The target is the acyl carrier protein from Magnoliopsida.

Target sequence: MQAARNAIRLLRSFPPPPPAALVWVPAGSRRVSSQASAAAVLLEKQEVTDRVLDLLRSCPFIDPSKVSPTANFKNDLQLDMLDNVQVMVAVEEEFAVEIPNSEADKISSAAHLIDYIAAHPQAK

Starting binder sequence: SSPAFRAIARLLLALLRKILRGEVGEEEAVRRLQEIAAEYRREASGMSLDEIREAVRIMRGVQRIIASGDEAAAKRLIRRVERALQ

The two are predicted to dock like this:
């Protein structure tokens, strides 16, 4: 009985952002980061860090004051399983990668995620 | 695919078709997507991790389509959902 009520309350944290956010497109945001150096195999770790932290701060179910390059998803950001899936899907879309479930299960912190993406040859 | 996933996928497919046909405006489409997301969280315990990830990908795709009005993206997402229901 109580579990069903808690699940309903969690779902209120999944609303889509207002459409006005669509016009918020800073140069370089949400697009391929490659430029004149087309041979870049890996993203710079600082760029990955900045983009991961911005993504985490944008999540309505994350307290932005708890976001850091080392934040633990469960312990510091208090993500439940459904929240974690939403974050990982958002990460896949941000960097244009697919993260297999076996790899996603190993990623428990922002530091781990940053290292995974920075080492990913197809991340953009 | 689980009955829980199919229930959510059918709701998303119906919404996508209404958006593509112009039968719902942006504000109503957002409201309907929020209702589907609420149902998704009730049904998620009956889904596999792969199905949960797919449902989240589809819902995020619908959100982008509502925001952009991109008809080609809507048609592509409809085909993806139809395949997931096979």

Every structure and every outcome here is computed, not measured, so the binding effects described are plausible predictions and nothing firmer.

Variant 1: position 32

Problem: The change is R to Q at position 32, in the binder's helix 2. In the working design, which at this point is the starting binder, R32 has no lasting contact with the target. Is the R to Q variant predicted to be a stronger binder than the working design?

Solution: No, the prediction is equivalent binding, and the working design stays as it was. Q32 makes no lasting target contact either. The modelled pose shifts a little: the binder's R60 gains a hydrogen bond to the backbone of the target's W24, while the binder's R41 loses its salt bridge with the target's D83. A side chain that doesn't meet the target probably has little direct say in binding, even when its charge is removed.

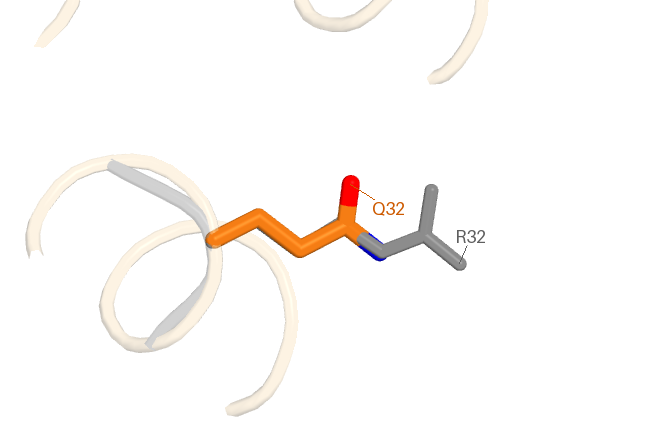
R to Q at position 32, with the old side chain gray and the new one orange; the target is blue in these close-ups, but none of its residues is near enough to be drawn here. Only one of the repeated predictions is pictured each time, with dashes for its possible hydrogen bonds; the text follows the consensus of the predictions, so the two can differ.

Variant 2: positions 49 and 63

Problem: Two changes arrive together in helix 3, L to H at position 49 and Q to V at position 63. The binder's L49 rests against the target's N101, and its Q63 makes only slight contact with the target's P16. I'd be much obliged if you could tell me whether this pair improves the binder's predicted affinity for the target.

Solution: No, predicted affinity drops, by a plain margin, and the pair is not carried forward. The variant's modelled pose is too uncertain for its new contacts to be read. Histidine is more polar than leucine, which may suit position 49 less well, but the two changes came together and neither can be blamed alone.

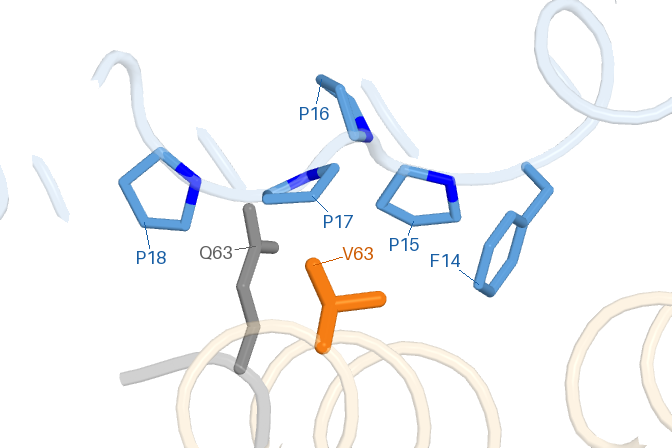
Q to V at position 63, shown with the target's F14, P15, P16, P17 and P18.

Variant 3: positions 60 and 63

Problem: Now the changes are R to Q at position 60 and Q to L at position 63, both in helix 3. The binder's R60 lies against the target's V89, A90 and E93 and forms a salt bridge with E93. Q63 again has only its slight contact with the target's P16. Can this variant out-bind the working design in the predictions?

Solution: No, it falls far short, and the working design is unchanged. No reliable pose is available to show what Q60 and L63 touch. Glutamine has no charge, so it cannot replace the salt bridge to E93, and that loss may contribute. The change at position 63 is still tangled up in the result.

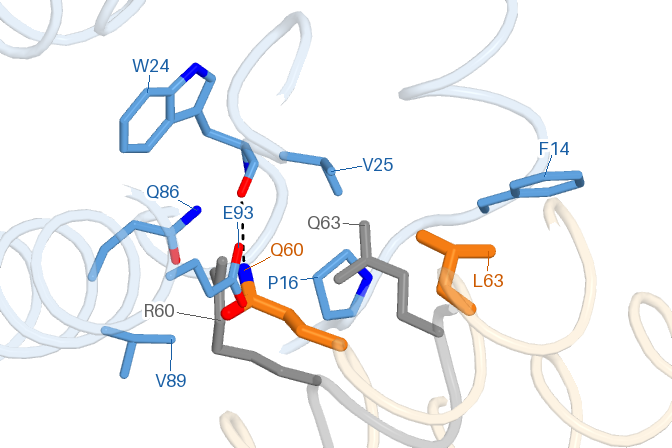
R to Q at position 60 and Q to L at position 63, shown with the target's F14, P16, W24, V25, Q86, V89 and E93.

Variant 4: positions 34 and 53

Problem: This variant has Q to L at position 34, in helix 2, and R to I at position 53, in helix 3. The binder's Q34 has no lasting target contact. Its R53 lies against the target's N101 and hydrogen-bonds to it. Does the binder bind the target better, by prediction, with both changes?

Solution: No, much worse, so neither change is kept. The variant's pose is again too uncertain to give contacts. Isoleucine's side chain can't form a hydrogen bond, so the link from position 53 to N101 would have to go, which may be part of the cost. The share that belongs to L34 is unknown.

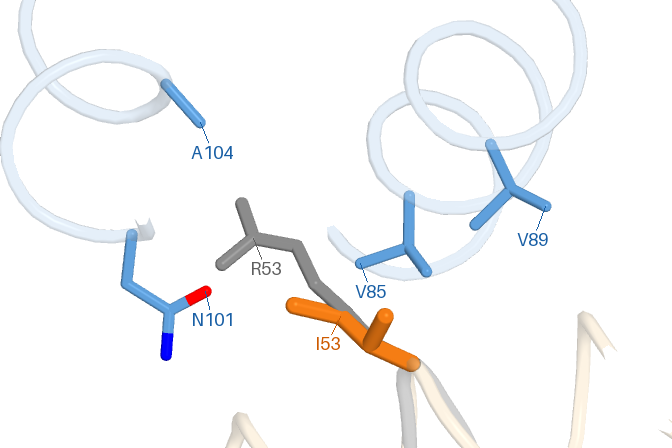
R to I at position 53, with the variant laid onto the earlier design's pose, beside the target's V85, V89, N101 and A104.

Variant 5: position 68

Problem: The change is S to N at position 68, in helix 3, where the binder's S68 has no lasting contact with the target. Evaluate it: better binder, worse binder, or equivalent, as predicted?

Solution: Equivalent, by prediction, and the working design stands. N68 doesn't settle against the target either. Elsewhere the pose shifts: the binder's L49 now meets the target's M81 and its R53 meets V85, while its R41 loses both its contact with L82 and its salt bridge with D83. One small polar residue has replaced another away from the contacts, which fits a level result.

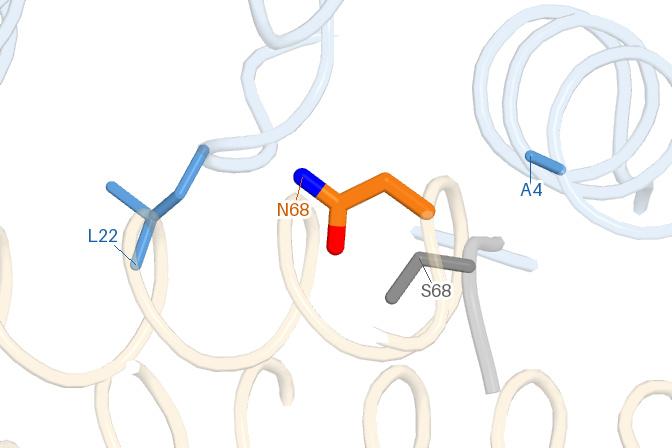
S to N at position 68, shown with the target's A4 and L22.

Variant 6: positions 50 and 52

Problem: Two neighbors in helix 3 change, D to N at position 50 and I to S at position 52. The binder's D50 hydrogen-bonds to the target's N101. Its I52 sits against the target's M81, L82 and V85. If both changes were made, would you expect a stronger or a weaker binder?

Solution: Neither; the predicted binding is comparable to before, and the working design keeps D50 and I52. N50 retains the hydrogen bond to N101, as a polar side chain can. S52 has only slight contact with V85. The binder's R53 gains contact with the target's V89, and its R60 loses contact with that same residue. Serine is smaller and more polar than isoleucine, so a loss would be the natural guess, and the contacts don't explain why none is predicted.

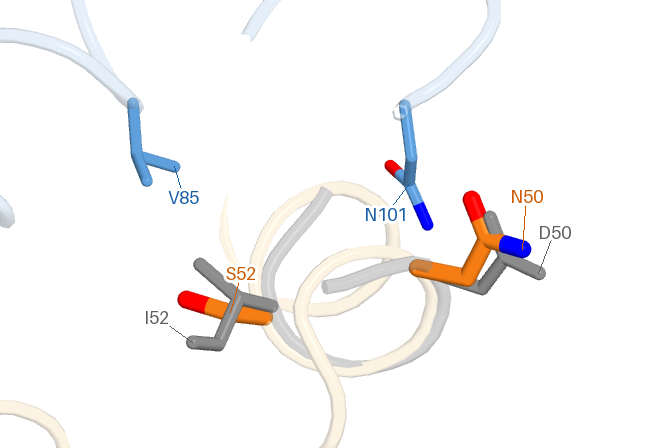
D to N at position 50 and I to S at position 52, with the old binder laid onto the new pose, beside the target's V85 and N101.

Variant 7: positions 40 and 63

Problem: The changes are Y to K at position 40, in helix 2, and Q to E at position 63, in helix 3. Both old residues have slight contacts only: the binder's Y40 with the target's L82, and its Q63 with the target's P16. Is this variant predicted to be a stronger binder than the working design?

Solution: No, it is predicted to be plainly weaker, and the working design goes on without it. The new contacts can't be read with confidence. The variant swaps an aromatic ring for a flexible charged chain at position 40, which may suit the nearby L82 less well, but E63 could share the blame.

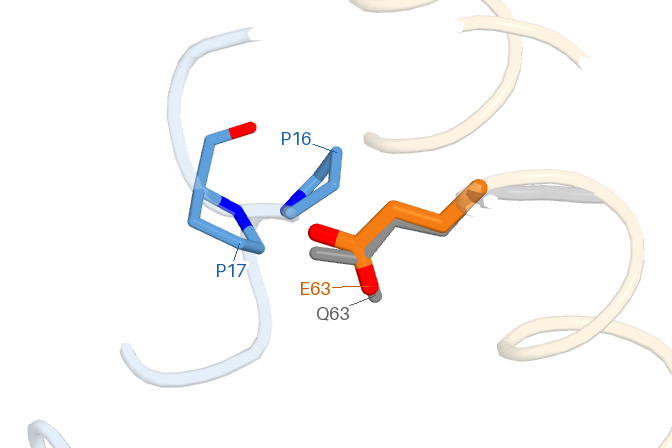
Q to E at position 63, with the variant laid onto the earlier design's pose, beside the target's P16 and P17.

Variant 8: positions 40 and 49

Problem: Here Y becomes W at position 40, in helix 2, and L becomes M at position 49, in helix 3. The binder's Y40 touches the target's L82 only slightly, and its L49 rests against the target's N101. I'd be much obliged if you could tell me whether the pair improves the predicted affinity.

Solution: Yes, predicted affinity improves by a large margin, and both changes join the working design. W40 now lies against the target's L82 and Q86, while M49 sits against V85 in a somewhat shifted pose. Tryptophan's larger aromatic side chain offers more surface for contact, a likely reason for some of the gain, though this variant alone can't divide the credit.

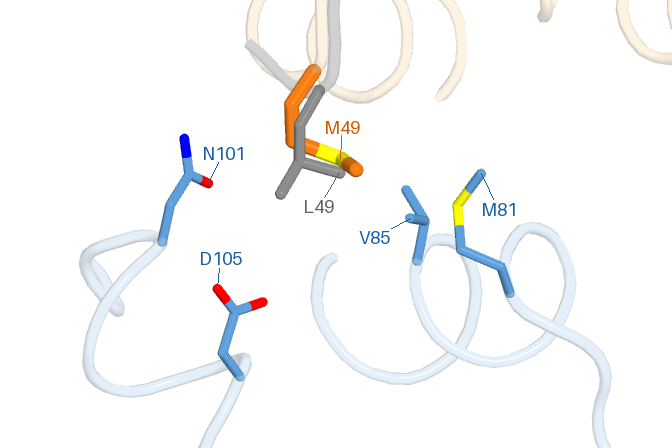
L to M at position 49, shown with the target's M81, V85, N101 and D105.

Variant 9: position 49

Problem: Starting from the design with W40 and M49, the change is M to L at position 49, which restores the original residue there while W40 stays. The binder's M49 sits against the target's V85. Can this variant out-bind the working design in the predictions?

Solution: No, it ties, and the working design keeps M49. L49 returns to the target's N101 as the pose shifts. Both side chains are oily and of similar size, which fits the level result. Since M49 can be undone at no predicted cost, W40 probably supplies most of the previous gain.

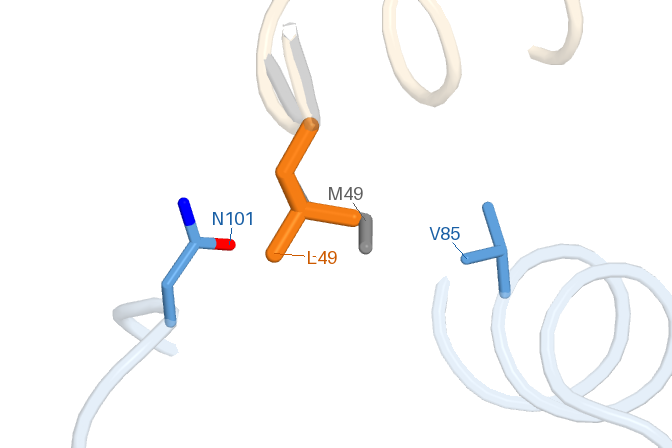
M to L at position 49, with the old binder laid onto the new pose, beside the target's V85 and N101.

Variant 10: position 60

Problem: The change is R to H at position 60, in helix 3, made alone. The binder's R60 lies against the target's V89, A90 and E93, with a salt bridge to E93. Does the binder bind the target better, by prediction, with histidine here?

Solution: No, far worse, so R60 stays. H60 is not short of contacts: it lies against the target's V25, V89 and E93, and hydrogen-bonds both to E93 and to the backbone of W24. What it lacks is the salt bridge. Histidine is shorter than arginine and often uncharged, so a weaker answer to the acidic E93 is a plausible reason.

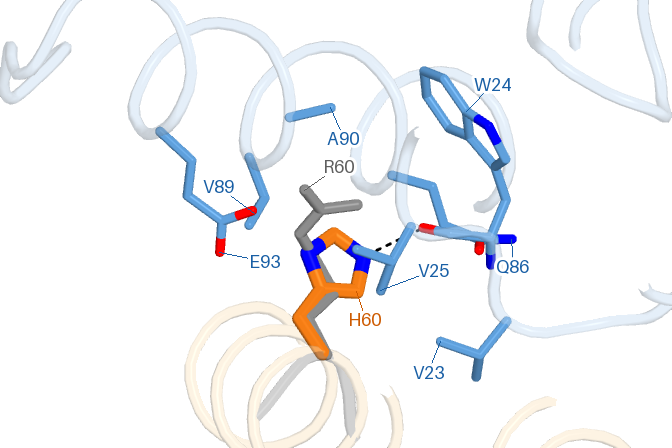
R to H at position 60, with the old binder laid onto the new pose, beside the target's V23, W24, V25, Q86, V89, A90 and E93.

Variant 11: position 40

Problem: W becomes R at position 40, in helix 2. In the working design, the binder's W40 lies against the target's L82 and Q86. Evaluate the change: better binder, worse binder, or equivalent, as predicted?

Solution: Worse binder, by a large predicted margin, and W40 is retained. The pose is too uncertain to say what R40 touches. Arginine brings a positive charge but no aromatic ring, and the ring's broad, oily surface is probably what this position needs beside L82.

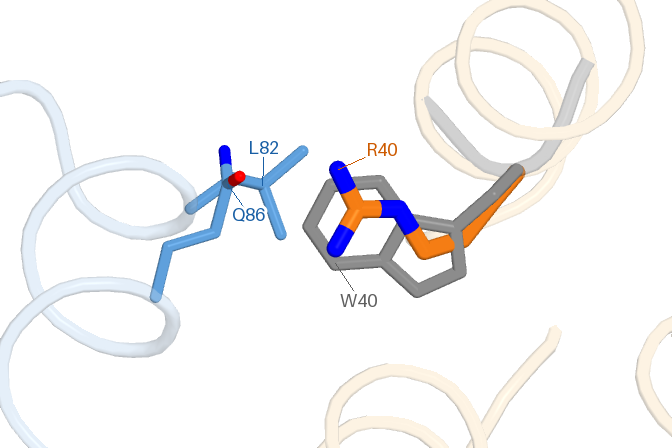
W to R at position 40, with the variant laid onto the earlier design's pose, beside the target's L82 and Q86.

Variant 12: positions 44 and 53

Problem: The changes are A to D at position 44, in helix 2, and R to K at position 53, in helix 3. The binder's A44 rests against the target's L82. Its R53 has a salt bridge with the target's E92 and hydrogen bonds to N101 and to the backbone of I99. If both were made, would you expect a stronger or a weaker binder?

Solution: Weaker, and by a large predicted margin; the working design keeps A44 and R53. K53 preserves all three of those polar contacts, whereas D44 has no lasting target contact. The binder's W40 also loses Q86 and its I52 loses L82, while M49 gains N101. A charged aspartate is a poor match for the oily L82, so position 44 is the likelier source of trouble, though the pair doesn't prove it.

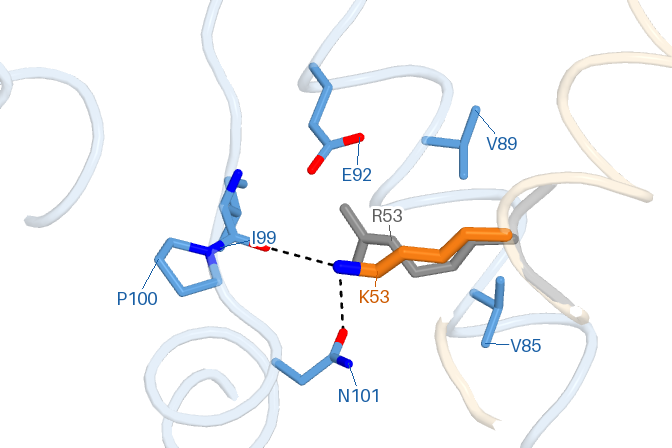
R to K at position 53, with the old binder laid onto the new pose, beside the target's V85, V89, E92, I99, P100 and N101.

Variant 13: position 52

Problem: I becomes L at position 52, in helix 3. The binder's I52 sits against the target's L82 and V85. Is this variant predicted to be a stronger binder than the working design?

Solution: Yes, plainly stronger, and L52 joins W40 and M49 in the working design. L52 meets the target's M81 and L82, giving up V85. The pose shifts, with the binder's M49 gaining N101 and its R53 gaining V89. Leucine and isoleucine are equally oily and equal in size, so the difference in their shape may matter, but the contacts don't settle why.

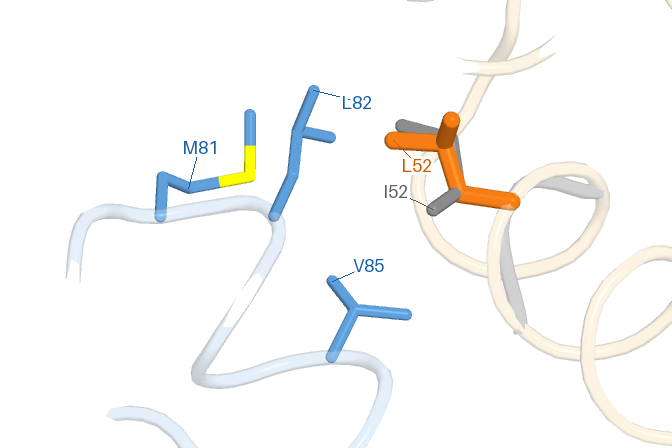
I to L at position 52, with the old binder laid onto the new pose, beside the target's M81, L82 and V85.

Variant 14: position 37

Problem: The change is A to L at position 37, in helix 2. In the working design, the binder's A37 has no lasting target contact. I'd be much obliged if you could tell me whether the larger side chain improves the predicted affinity.

Solution: No, predicted affinity is steady, and A37 remains. L37 reaches the target's Q86 only slightly, in a pose that has moved a little. Such slight contact probably adds too little to matter.

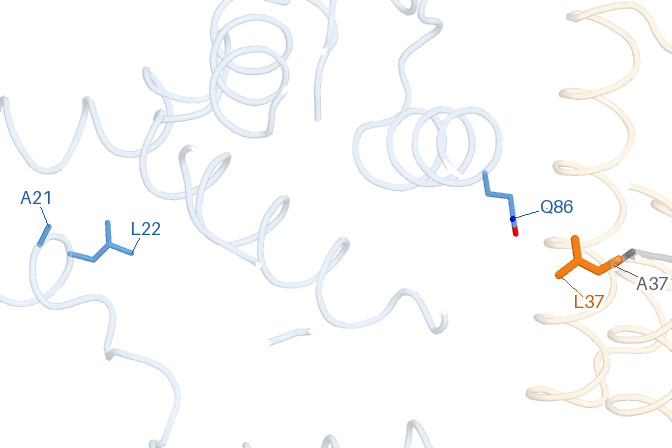
A to L at position 37, shown with the target's A21, L22 and Q86.

Variant 15: positions 37 and 63

Problem: The same A to L change at position 37 returns, now with Q to G at position 63, in helix 3. The binder's A37 has no lasting target contact, and its Q63 has slight contact with the target's W24. Can this variant out-bind the working design in the predictions?

Solution: No, it ties, and neither change is adopted. In this shifted pose L37 lies against the target's F14, and G63 has slight contact with P17. Even with a fuller contact for L37, no net gain is predicted, and the contacts don't show why.

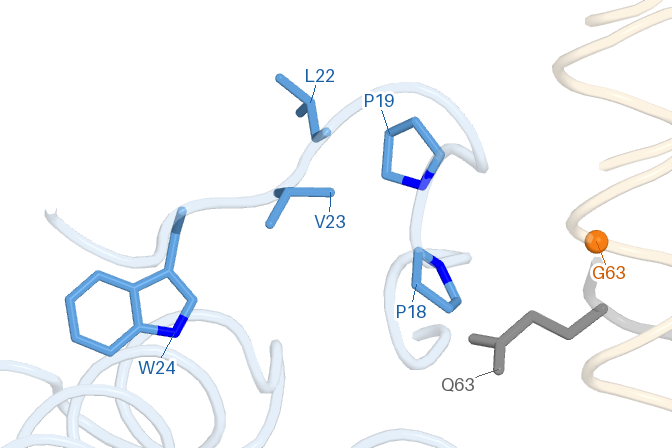
Q to G at position 63, shown with the target's P18, P19, L22, V23 and W24.

Variant 16: position 71

Problem: E becomes K at position 71, in helix 4, which reverses the charge. The binder's E71 has no lasting contact with the target. Does the binder bind the target better, by prediction, with lysine?

Solution: No, about the same, and E71 stays. K71 has no lasting target contact either. Distance from the target probably explains why even a reversed charge counts for little.

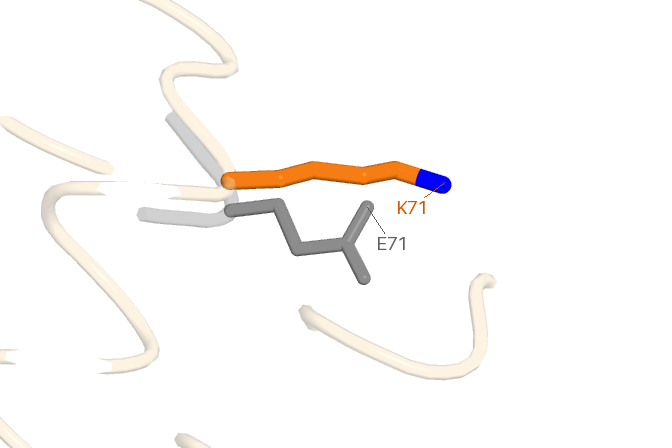
E to K at position 71, with no target residue near enough to be drawn.

Variant 17: positions 50 and 60

Problem: Two helix 3 residues change, D to M at position 50 and R to V at position 60. The binder's D50 hydrogen-bonds to the target's N101. Its R60 lies against the target's A90 and E93 and has a salt bridge with E93. Evaluate the pair: better binder, worse binder, or equivalent, as predicted?

Solution: Worse binder, by a large predicted margin, and the working design is unchanged. M50 has only slight contact with N101, and V60 lies against V25 and E93 without the salt bridge. The binder's R53 gains a salt bridge with the target's D105 but loses V89 and the backbone of I99. M49 exchanges N101 for M81, and V56 gains V85. Two oily side chains have replaced two that made polar contacts, a likely reason for the drop, though its split between them is unknown.

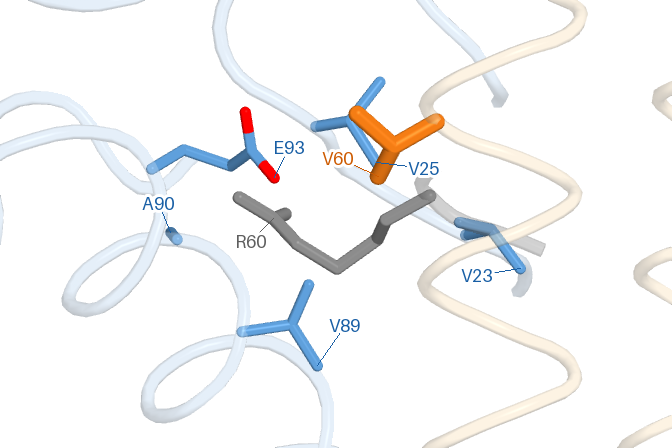
R to V at position 60, shown with the target's V23, V25, V89, A90 and E93.

The overall best

The best design is the one reached with L52. It differs from the starting binder by W40, M49 and L52, and is predicted to bind far better.

Final binder sequence: SSPAFRAIARLLLALLRKILRGEVGEEEAVRRLQEIAAEWRREASGMSMDELREAVRIMRGVQRIIASGDEAAAKRLIRRVERALQ

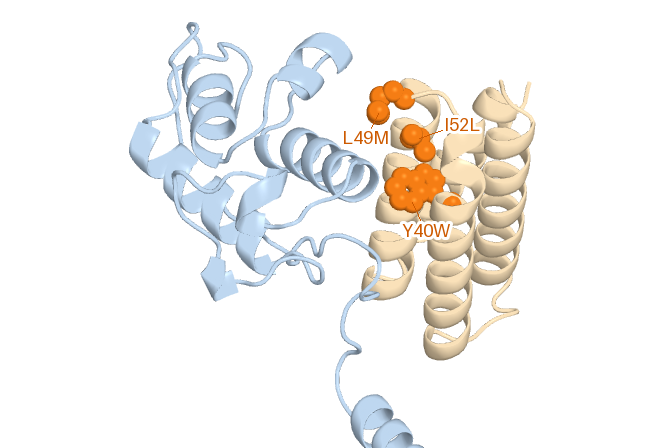
The whole final complex, with the target pale blue, the binder pale orange, and the side chains that differ from the start as orange spheres.

What this target wants from a binder

The predictions favor a binder that sets oily side chains against the target's M81, L82, V85 and V89, and ringed positive charges around them for its acidic D80, D83, E92 and E93.

Position 40 favors a broad aromatic, tryptophan above all: arginine there is predicted to be far worse, and lysine appears in a weaker pair. Position 52 favors leucine over isoleucine, though serine, paired with N50, cost nothing in the earlier design. Position 49 accepts leucine or methionine equally; histidine appears only in a weaker pair. Position 44 seems to want a small, uncharged residue such as alanine beside L82, on the evidence of one mixed variant.

Position 60 gives the clearest warning. Arginine pairs with E93, and glutamine, histidine and valine all come with large predicted losses, histidine on its own. R53 joins E92, I99 and N101 in the final model, and both variants that replace it do far worse, but each carries a second change. R41, R57 and R64 also form salt bridges with the target's acids; they were never changed, so their worth is inferred from contacts alone. At position 50, aspartate or asparagine can hold N101, while methionine appears only in a much weaker pair.

Positions 32, 68 and 71 lie away from the lasting contacts and tolerate the changes tried. Position 37 gains nothing from leucine. Position 63 stays unresolved, since it never changes alone. The predictions advise against giving up the positive charge at position 60, the aromatic at position 40 or, more tentatively, the small oily residue at position 44.